Side-chain substitutions in a nanobody against a DUF1353 protein

The target was a DUF1353 domain-containing protein, possibly a single domain of it. The site was mostly helical, with a little loop at the end of the chain, and mixed aromatic, aliphatic and basic residues.

The target sequence: MSAFTEKLIVSLEKDGKHWQLEKEFEYYTEIFGDRKYIQIPKGFTTDFASIPKIFHSFIEDRDKYNKAAVVHDYLYSSKMFDRKTSDRIFLEAMEVVGISKFKRYLFYLTVRLFGWLYWRGYV

The starting nanobody: QVQLVESGGGLVQAGGSLRLSCAASGFLSRITVTHWYRQAPGKEREWVAAIDSVFGFTHYADSVKGRFTISRDNAKNTVYLQMNSLKPEDTAVYYCNVLDDPSPDYEEEYWGQGTQVTVSS

Predicted starting complex, target first:
């Protein structure tokens, strides 16, 4: 079973944009047919910017979204999987935290369309 | 087989305008992103702008923001790049690029032949 194991604990950096993990954060995925472990280290920084700002009004529970978003940002940074797989893990993580089907597929589509810009460092 | 054809390049004086077109023929999925790239002699290819086929969202490199506008005509399967306030440093071959996602494990990428833009001072 795919799951988050702990609370996401972050602090805002002085720039007011980036958040730093105060504690390691874990997610295990089952999209490969067996459990694989994604351990996000203490000190990892993220801006939670996985989707365009125009869609941020659709985020009803930011704590739930942020859990899925930090996993996605780490997969993009570490490149432990390819981009398509990383985006599928994001879709799985959003389902695990209870984001509605319509919203999680909308957010998934946006990373499929725009993630390449961030994956390659163009933006 | 998908073919991309750029047109609209040419010679223009600084401060002038050009409109580039990228017309696609052949089969593309409904989920694509079209990019413009440019390459000046002796330099590496540089990303310029992007537009998606689903929402029509646009993105621009900082060097062209406010001067260039990318747009899409869905009926003609054509993407445009309106280039205003052109500068000599905009001189390059401009390439159209389409990312199409026909399978879960692979993105298809298509390139046009390029169109020359020359901006004289």

Numbering runs sequentially along each chain and follows no antibody scheme. All the structures and binding changes were predicted by a computational model, and none was observed experimentally. Each variant was built from, and compared with, the best design so far, which I will call the reference.

1. We begin with V33I in the binder's CDR1 and Y106F in CDR3. V33 rested against target L113, while Y106 only grazed target K84. With these substitutions, predicted binding went down relative to the starting design, which remained the reference. The variant could not be placed reliably on the target, so no contacts explained the decline.

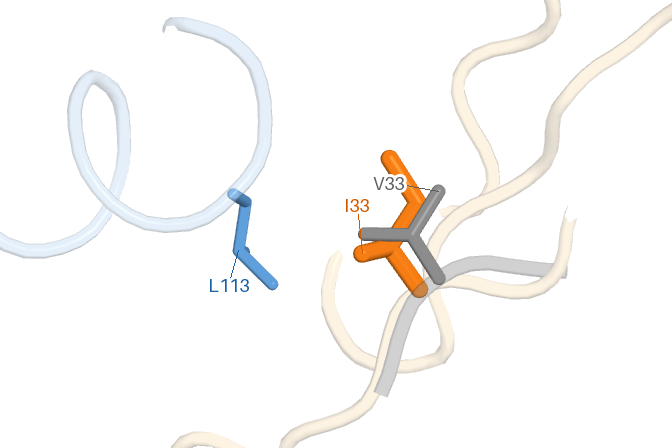
Binder V33I is shown beside target L113, with the old side chain in gray, the new one in orange and the target residue in blue. In every panel, a dashed line is a polar contact in that particular model; the description keeps to bonds found in a majority of the models.

2. Next came F55I and F57L, both in CDR2. Binder F55 lay against the target's own F55, L109 and L113, and binder F57 against target P52, I54, F55 and F114. Predicted binding by this variant trailed that of the reference. Its position was uncertain. Losing both rings at once may have left this hydrophobic patch poorly covered.

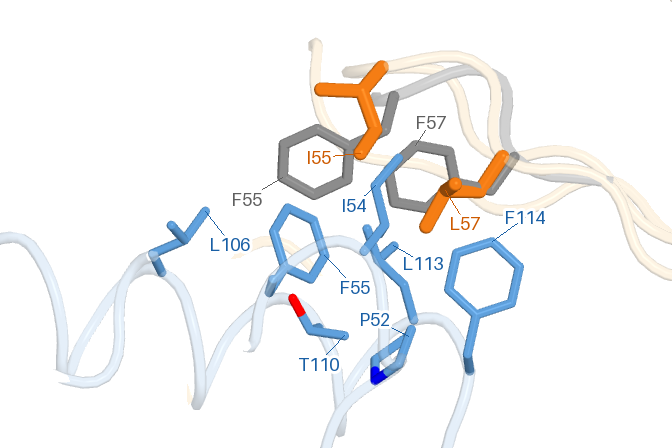
Binder F55I and F57L appear among target P52, I54, F55, L113 and F114.

3. This variant combined H35Y with F55Q. Binder H35 contacted target W116, and binder F55 sat on target F55, L109 and L113. Put simply, the pair was predicted to make the binder stick less tightly. No dependable complex emerged. A polar amide plausibly suited those oily neighbors poorly, although the larger ring at binder position 35 could also have mattered.

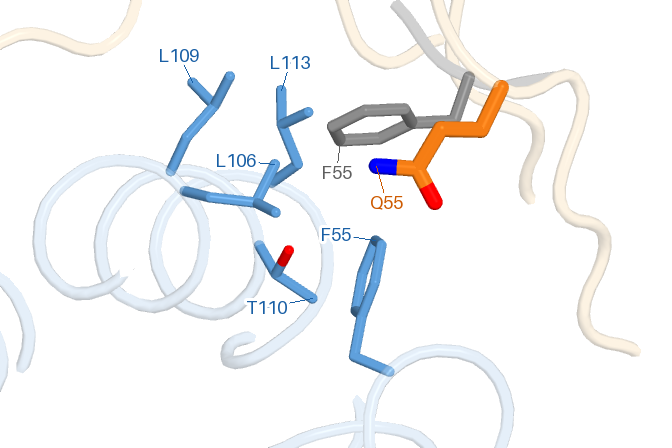
Binder F55Q is drawn with target F55, L106, L109, T110 and L113.

4. F57Y added a hydroxyl to the binder ring facing target P52, I54, F55 and F114, while P104K replaced a CDR3 proline joined to target K84 by a backbone hydrogen bond. Computed binding was down against the reference. The geometry was unresolved, so a penalty for bringing polar groups near hydrophobic surface was only a possibility.

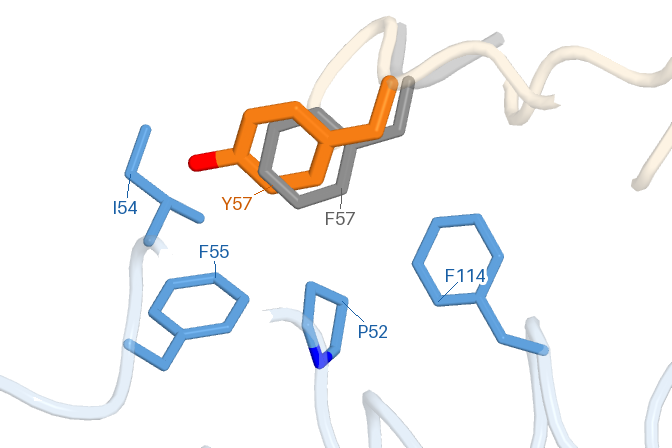
Binder F57Y appears beside target P52, I54, F55 and F114.

5. Then came I31L and D101F. Binder I31, in CDR1, touched target L109, and D101, in CDR3, formed a salt bridge with target R112. Predicted binding surpassed that of the reference, and both substitutions were carried forward. L31 only brushed target L109, but F101 lay against target R112 and L113. Binder P104 gained a backbone hydrogen bond with target R112, and binder D105 a hydrogen bond with target Y108, while CDR2 lost some packing. The ring and new bonds may have outweighed the lost salt bridge, though neither substitution was tested alone.

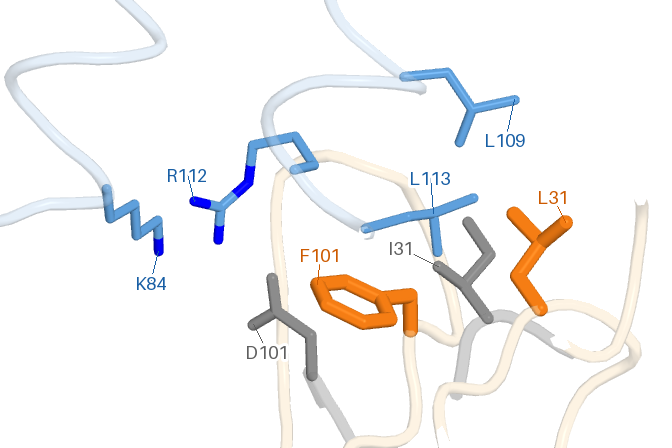
Binder D101F and I31L are shown with target K84, L109, R112 and L113.

6. F57H and E107L followed. In the new reference, binder F57 contacted target I54 and F114, and binder E107, in CDR3, formed salt bridges with target R83 and R112. The pair was predicted to make the binder stick far less tightly. There was no trustworthy structure, but leucine could not have kept those salt bridges, and histidine was probably a poorer partner for the hydrophobic patch.

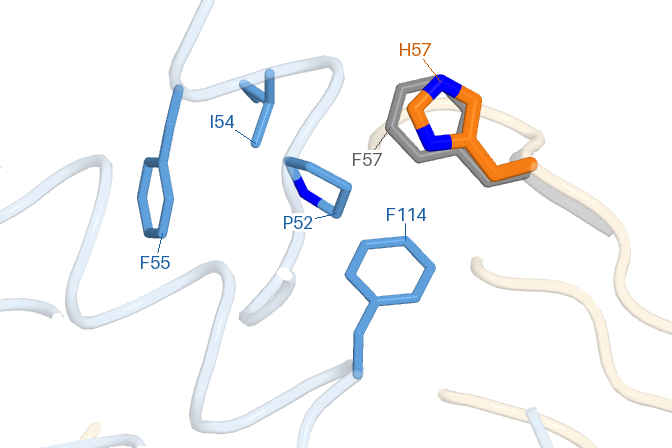
Binder F57H is drawn beside target P52, I54, F55 and F114.

7. L31Y and D52N changed a binder leucine that grazed target L109 and a CDR2 aspartate that rested on target F114. Modelled binding fell far below that of the reference. Without a reliable placement, the effect of the bulkier tyrosine could not be told from that of the neutral amide.

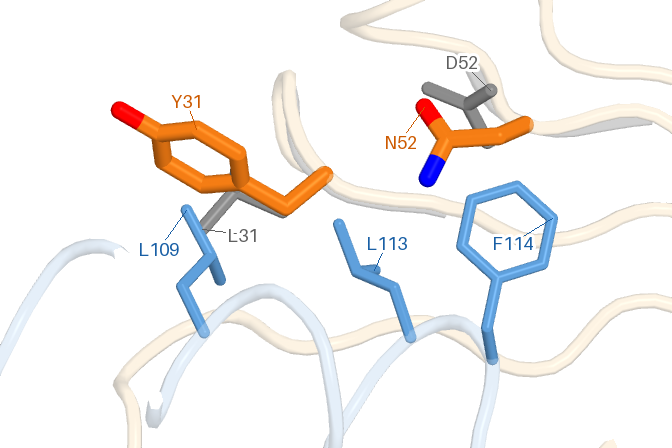
Binder D52N and L31Y appear with target L109, L113 and F114.

8. L31I restored the binder's original isoleucine near target L109, and P104Y replaced the proline, which now touched target Y108 and made a backbone hydrogen bond with R112. Predicted binding resembled that of the reference, so neither was kept. Y104 retained the bond and spread over target Y105, Y108 and L109, while I31 skimmed target L109 and L113. Broader contact brought no net benefit, for reasons the structure left unclear.

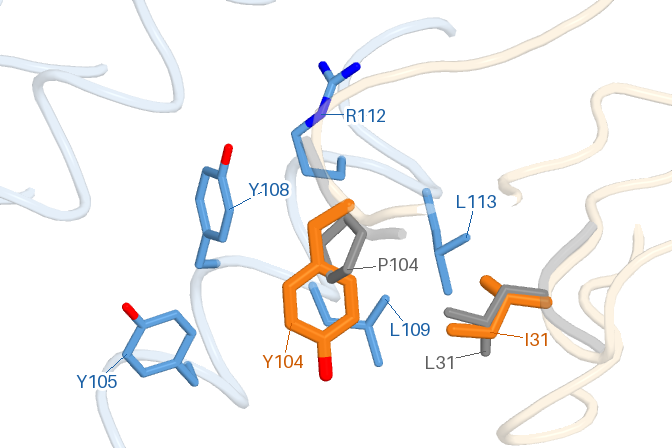
Binder P104Y and L31I are shown among target Y105, Y108, L109, R112 and L113.

9. V33W and D52F put aromatic rings where binder V33 met target L113 and binder D52 met target F114. The binder was expected to stick about as before, and the reference stood. W33 hydrogen-bonded to the backbone of target L113 and leaned on F114 and L117, while F52 stayed against target F114. Other contacts came and went, with binder F55 leaving target F55 and binder F57 leaving target I54, so gains and losses may have cancelled.

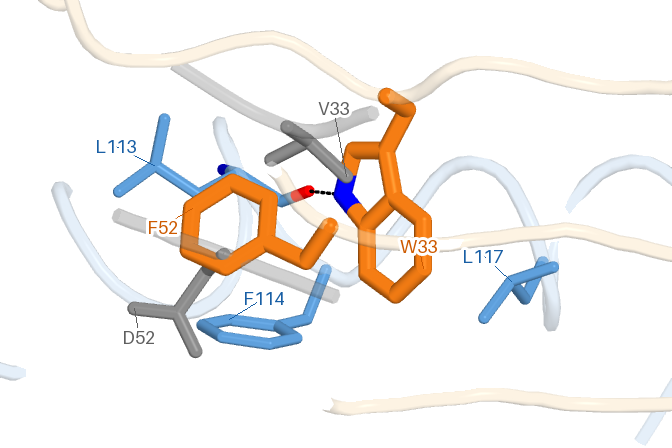
Binder V33W and D52F are drawn with target L113, F114 and L117.

10. The next pair was T32S and P104M. Binder T32, in CDR1, had no lasting target contact, while P104 lay on target Y108 and shared a backbone hydrogen bond with R112. Predicted binding went up, and this variant became the reference. M104 kept the bond and reached across target Y105, Y108 and L109, while S32 just brushed target L113. Binder L31 and F55 also settled onto target L109. Flexible, nonpolar methionine may have fitted this surface well, but tyrosine had reached the same residues without a gain, and T32S could have contributed.

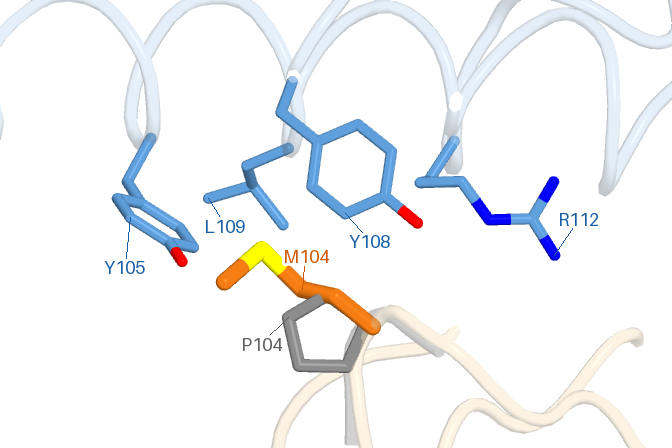
Binder P104M appears beside target Y105, Y108, L109 and R112.

11. F57I came with E109Q. Binder F57 covered target P52, I54, F55 and F114, whereas E109, in CDR3, had no steady partner. Computed binding surpassed that of the reference, and both substitutions were retained. I57 held target I54, F55 and F114, and Q109 still made no lasting contact. A compact, branched side chain may have fitted better, or removing a negative charge may have helped indirectly; the contacts did not settle which.

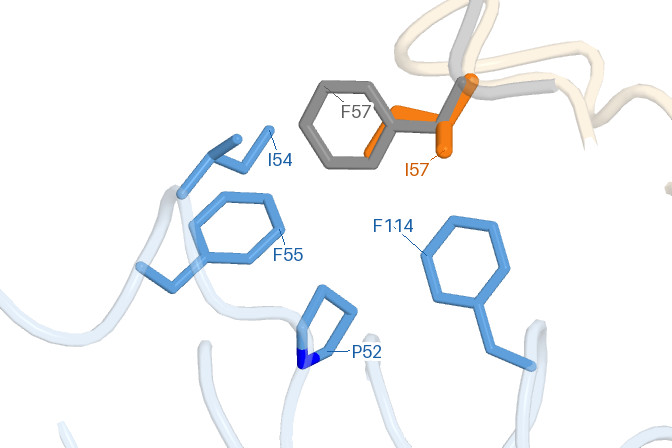
Binder F57I is shown with target P52, I54, F55 and F114.

12. V33G and F55L shortened two binder side chains. V33 rested on target L113, and binder F55 now spanned target F55, L109, L113 and F114. Put simply, the binder was predicted to hold on far less tightly. Its placement was uncertain, but both substitutions presumably withdrew hydrophobic cover around target L113, and glycine may also have loosened CDR1.

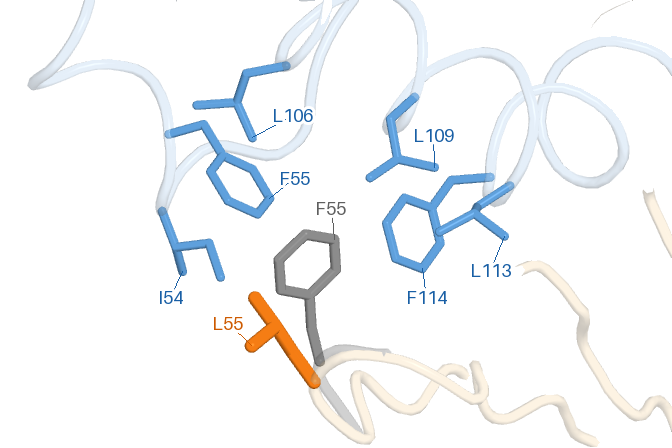
Binder F55L, with the variant laid onto the earlier design's pose, appears among target I54, F55, L106, L109, L113 and F114.

13. F55L returned, this time with Y106F. Binder F55 had the same broad footprint, and binder Y106 lightly touched target K84 and R112. Predicted binding was down against the reference. L55 reached only target F55, F106 grazed target R112, and binder V54 lost target L113. Leucine seemed too small to span the patch, consistent with the predicted decline in every variant lacking this ring.

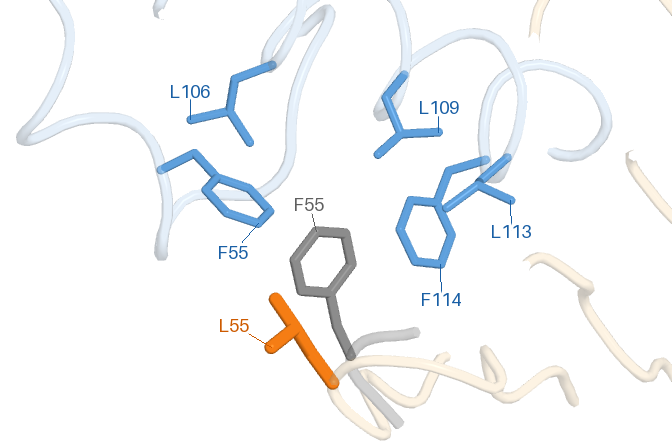
Binder F55L is drawn beside target F55, L106, L109, L113 and F114.

14. L99D and M104D introduced acids into CDR3. Binder L99 lay on target W116, and M104 on target Y105, Y108 and L109. Predicted binding trailed that of the reference by a wide margin. D99 scarcely reached target W116. D104 formed a salt bridge with target R88 and a hydrogen bond with Y108, but gave up Y105, L109 and the backbone bond with R112. The new polar contacts apparently could not repay the lost packing and the cost of stripping water from charged groups.

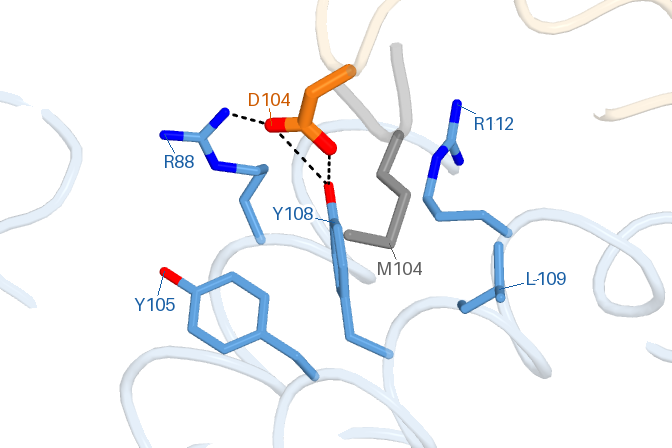
Binder M104D appears with target R88, Y105, Y108, L109 and R112.

15. I57M was paired with D105V. Binder I57 contacted target I54, F55 and F114, while D105 made a hydrogen bond with target Y108 and a backbone one with K84. The pair was expected to loosen the binder's hold. M57 exchanged target F55 for P52. V105 leaned on target K84 and made a backbone hydrogen bond with R112, but lost the aspartate's bonds. Either that loss or the shifted packing could have been responsible.

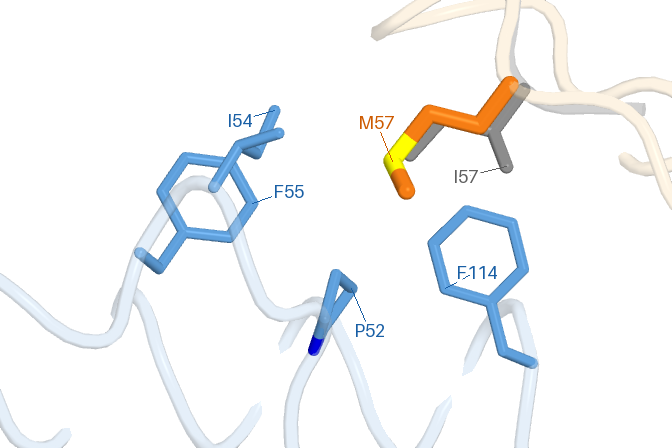
Binder I57M is shown beside target P52, I54, F55 and F114.

16. D52N was combined with Y106T. Binder D52 rested on target F114, and Y106 brushed target K84 and R112. Predicted binding dropped sharply against the reference. N52 still met target F114, T106 had no stable contact, and binder F55 lost target L113 and F114. Both variants carrying D52N fared very poorly, perhaps through a disturbance of CDR2. It was never tested alone, however, and lost charge was an incomplete explanation, since D52F had been tolerated alongside V33W.

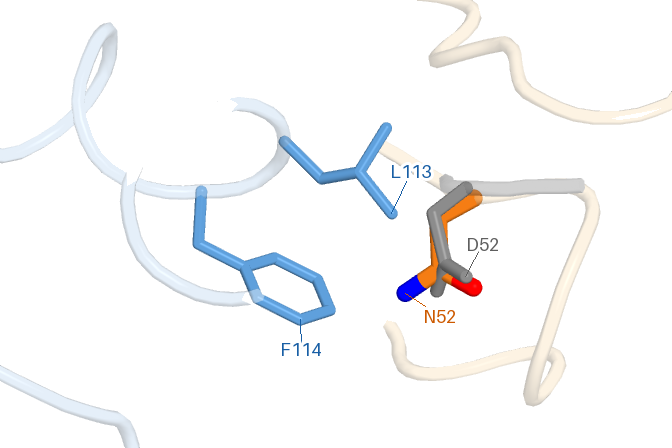
Binder D52N is drawn with target L113 and F114.

The best design overall was variant 11, carrying I31L, T32S, F57I, D101F, P104M and E109Q. Its predicted binding was far better than that of the starting nanobody, and its interface was modelled with moderate confidence.

Its sequence: QVQLVESGGGLVQAGGSLRLSCAASGFLSRLSVTHWYRQAPGKEREWVAAIDSVFGITHYADSVKGRFTISRDNAKNTVYLQMNSLKPEDTAVYYCNVLDFPSMDYEEQYWGQGTQVTVSS

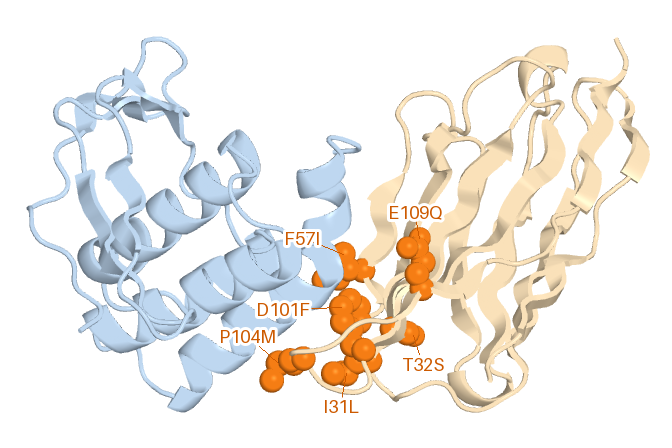
The whole final complex shows the target in pale blue and the binder in pale orange, with side chains that differ from the start as orange spheres.

So what did this target want? The predictions favored broad hydrophobic coverage with a few polar anchors. In CDR2, that meant phenylalanine at binder position 55 and isoleucine at 57, together covering target I54, F55, L109, L113 and F114. In CDR3, it meant phenylalanine at 101 against target R112 and L113, methionine at 104 across target Y105, Y108 and L109, and leucine at 99 on target W116. The favored anchors were binder D105, hydrogen-bonded to target Y108, and binder E107, paired with target R83 and R112. Binder Y37, W47 and H59 engaged the target's C-terminal stretch but were never varied.

The predictions disfavored variants that removed the ring at binder position 55, put polar rings at 57, glycine at 33, asparagine at 52 or acids at 99 and 104, or made either anchor hydrophobic. Because substitutions always came in pairs, each preference remained an inference. Taken together, the predictions favored matching the shape of the nonpolar surface while preserving those two acidic anchors.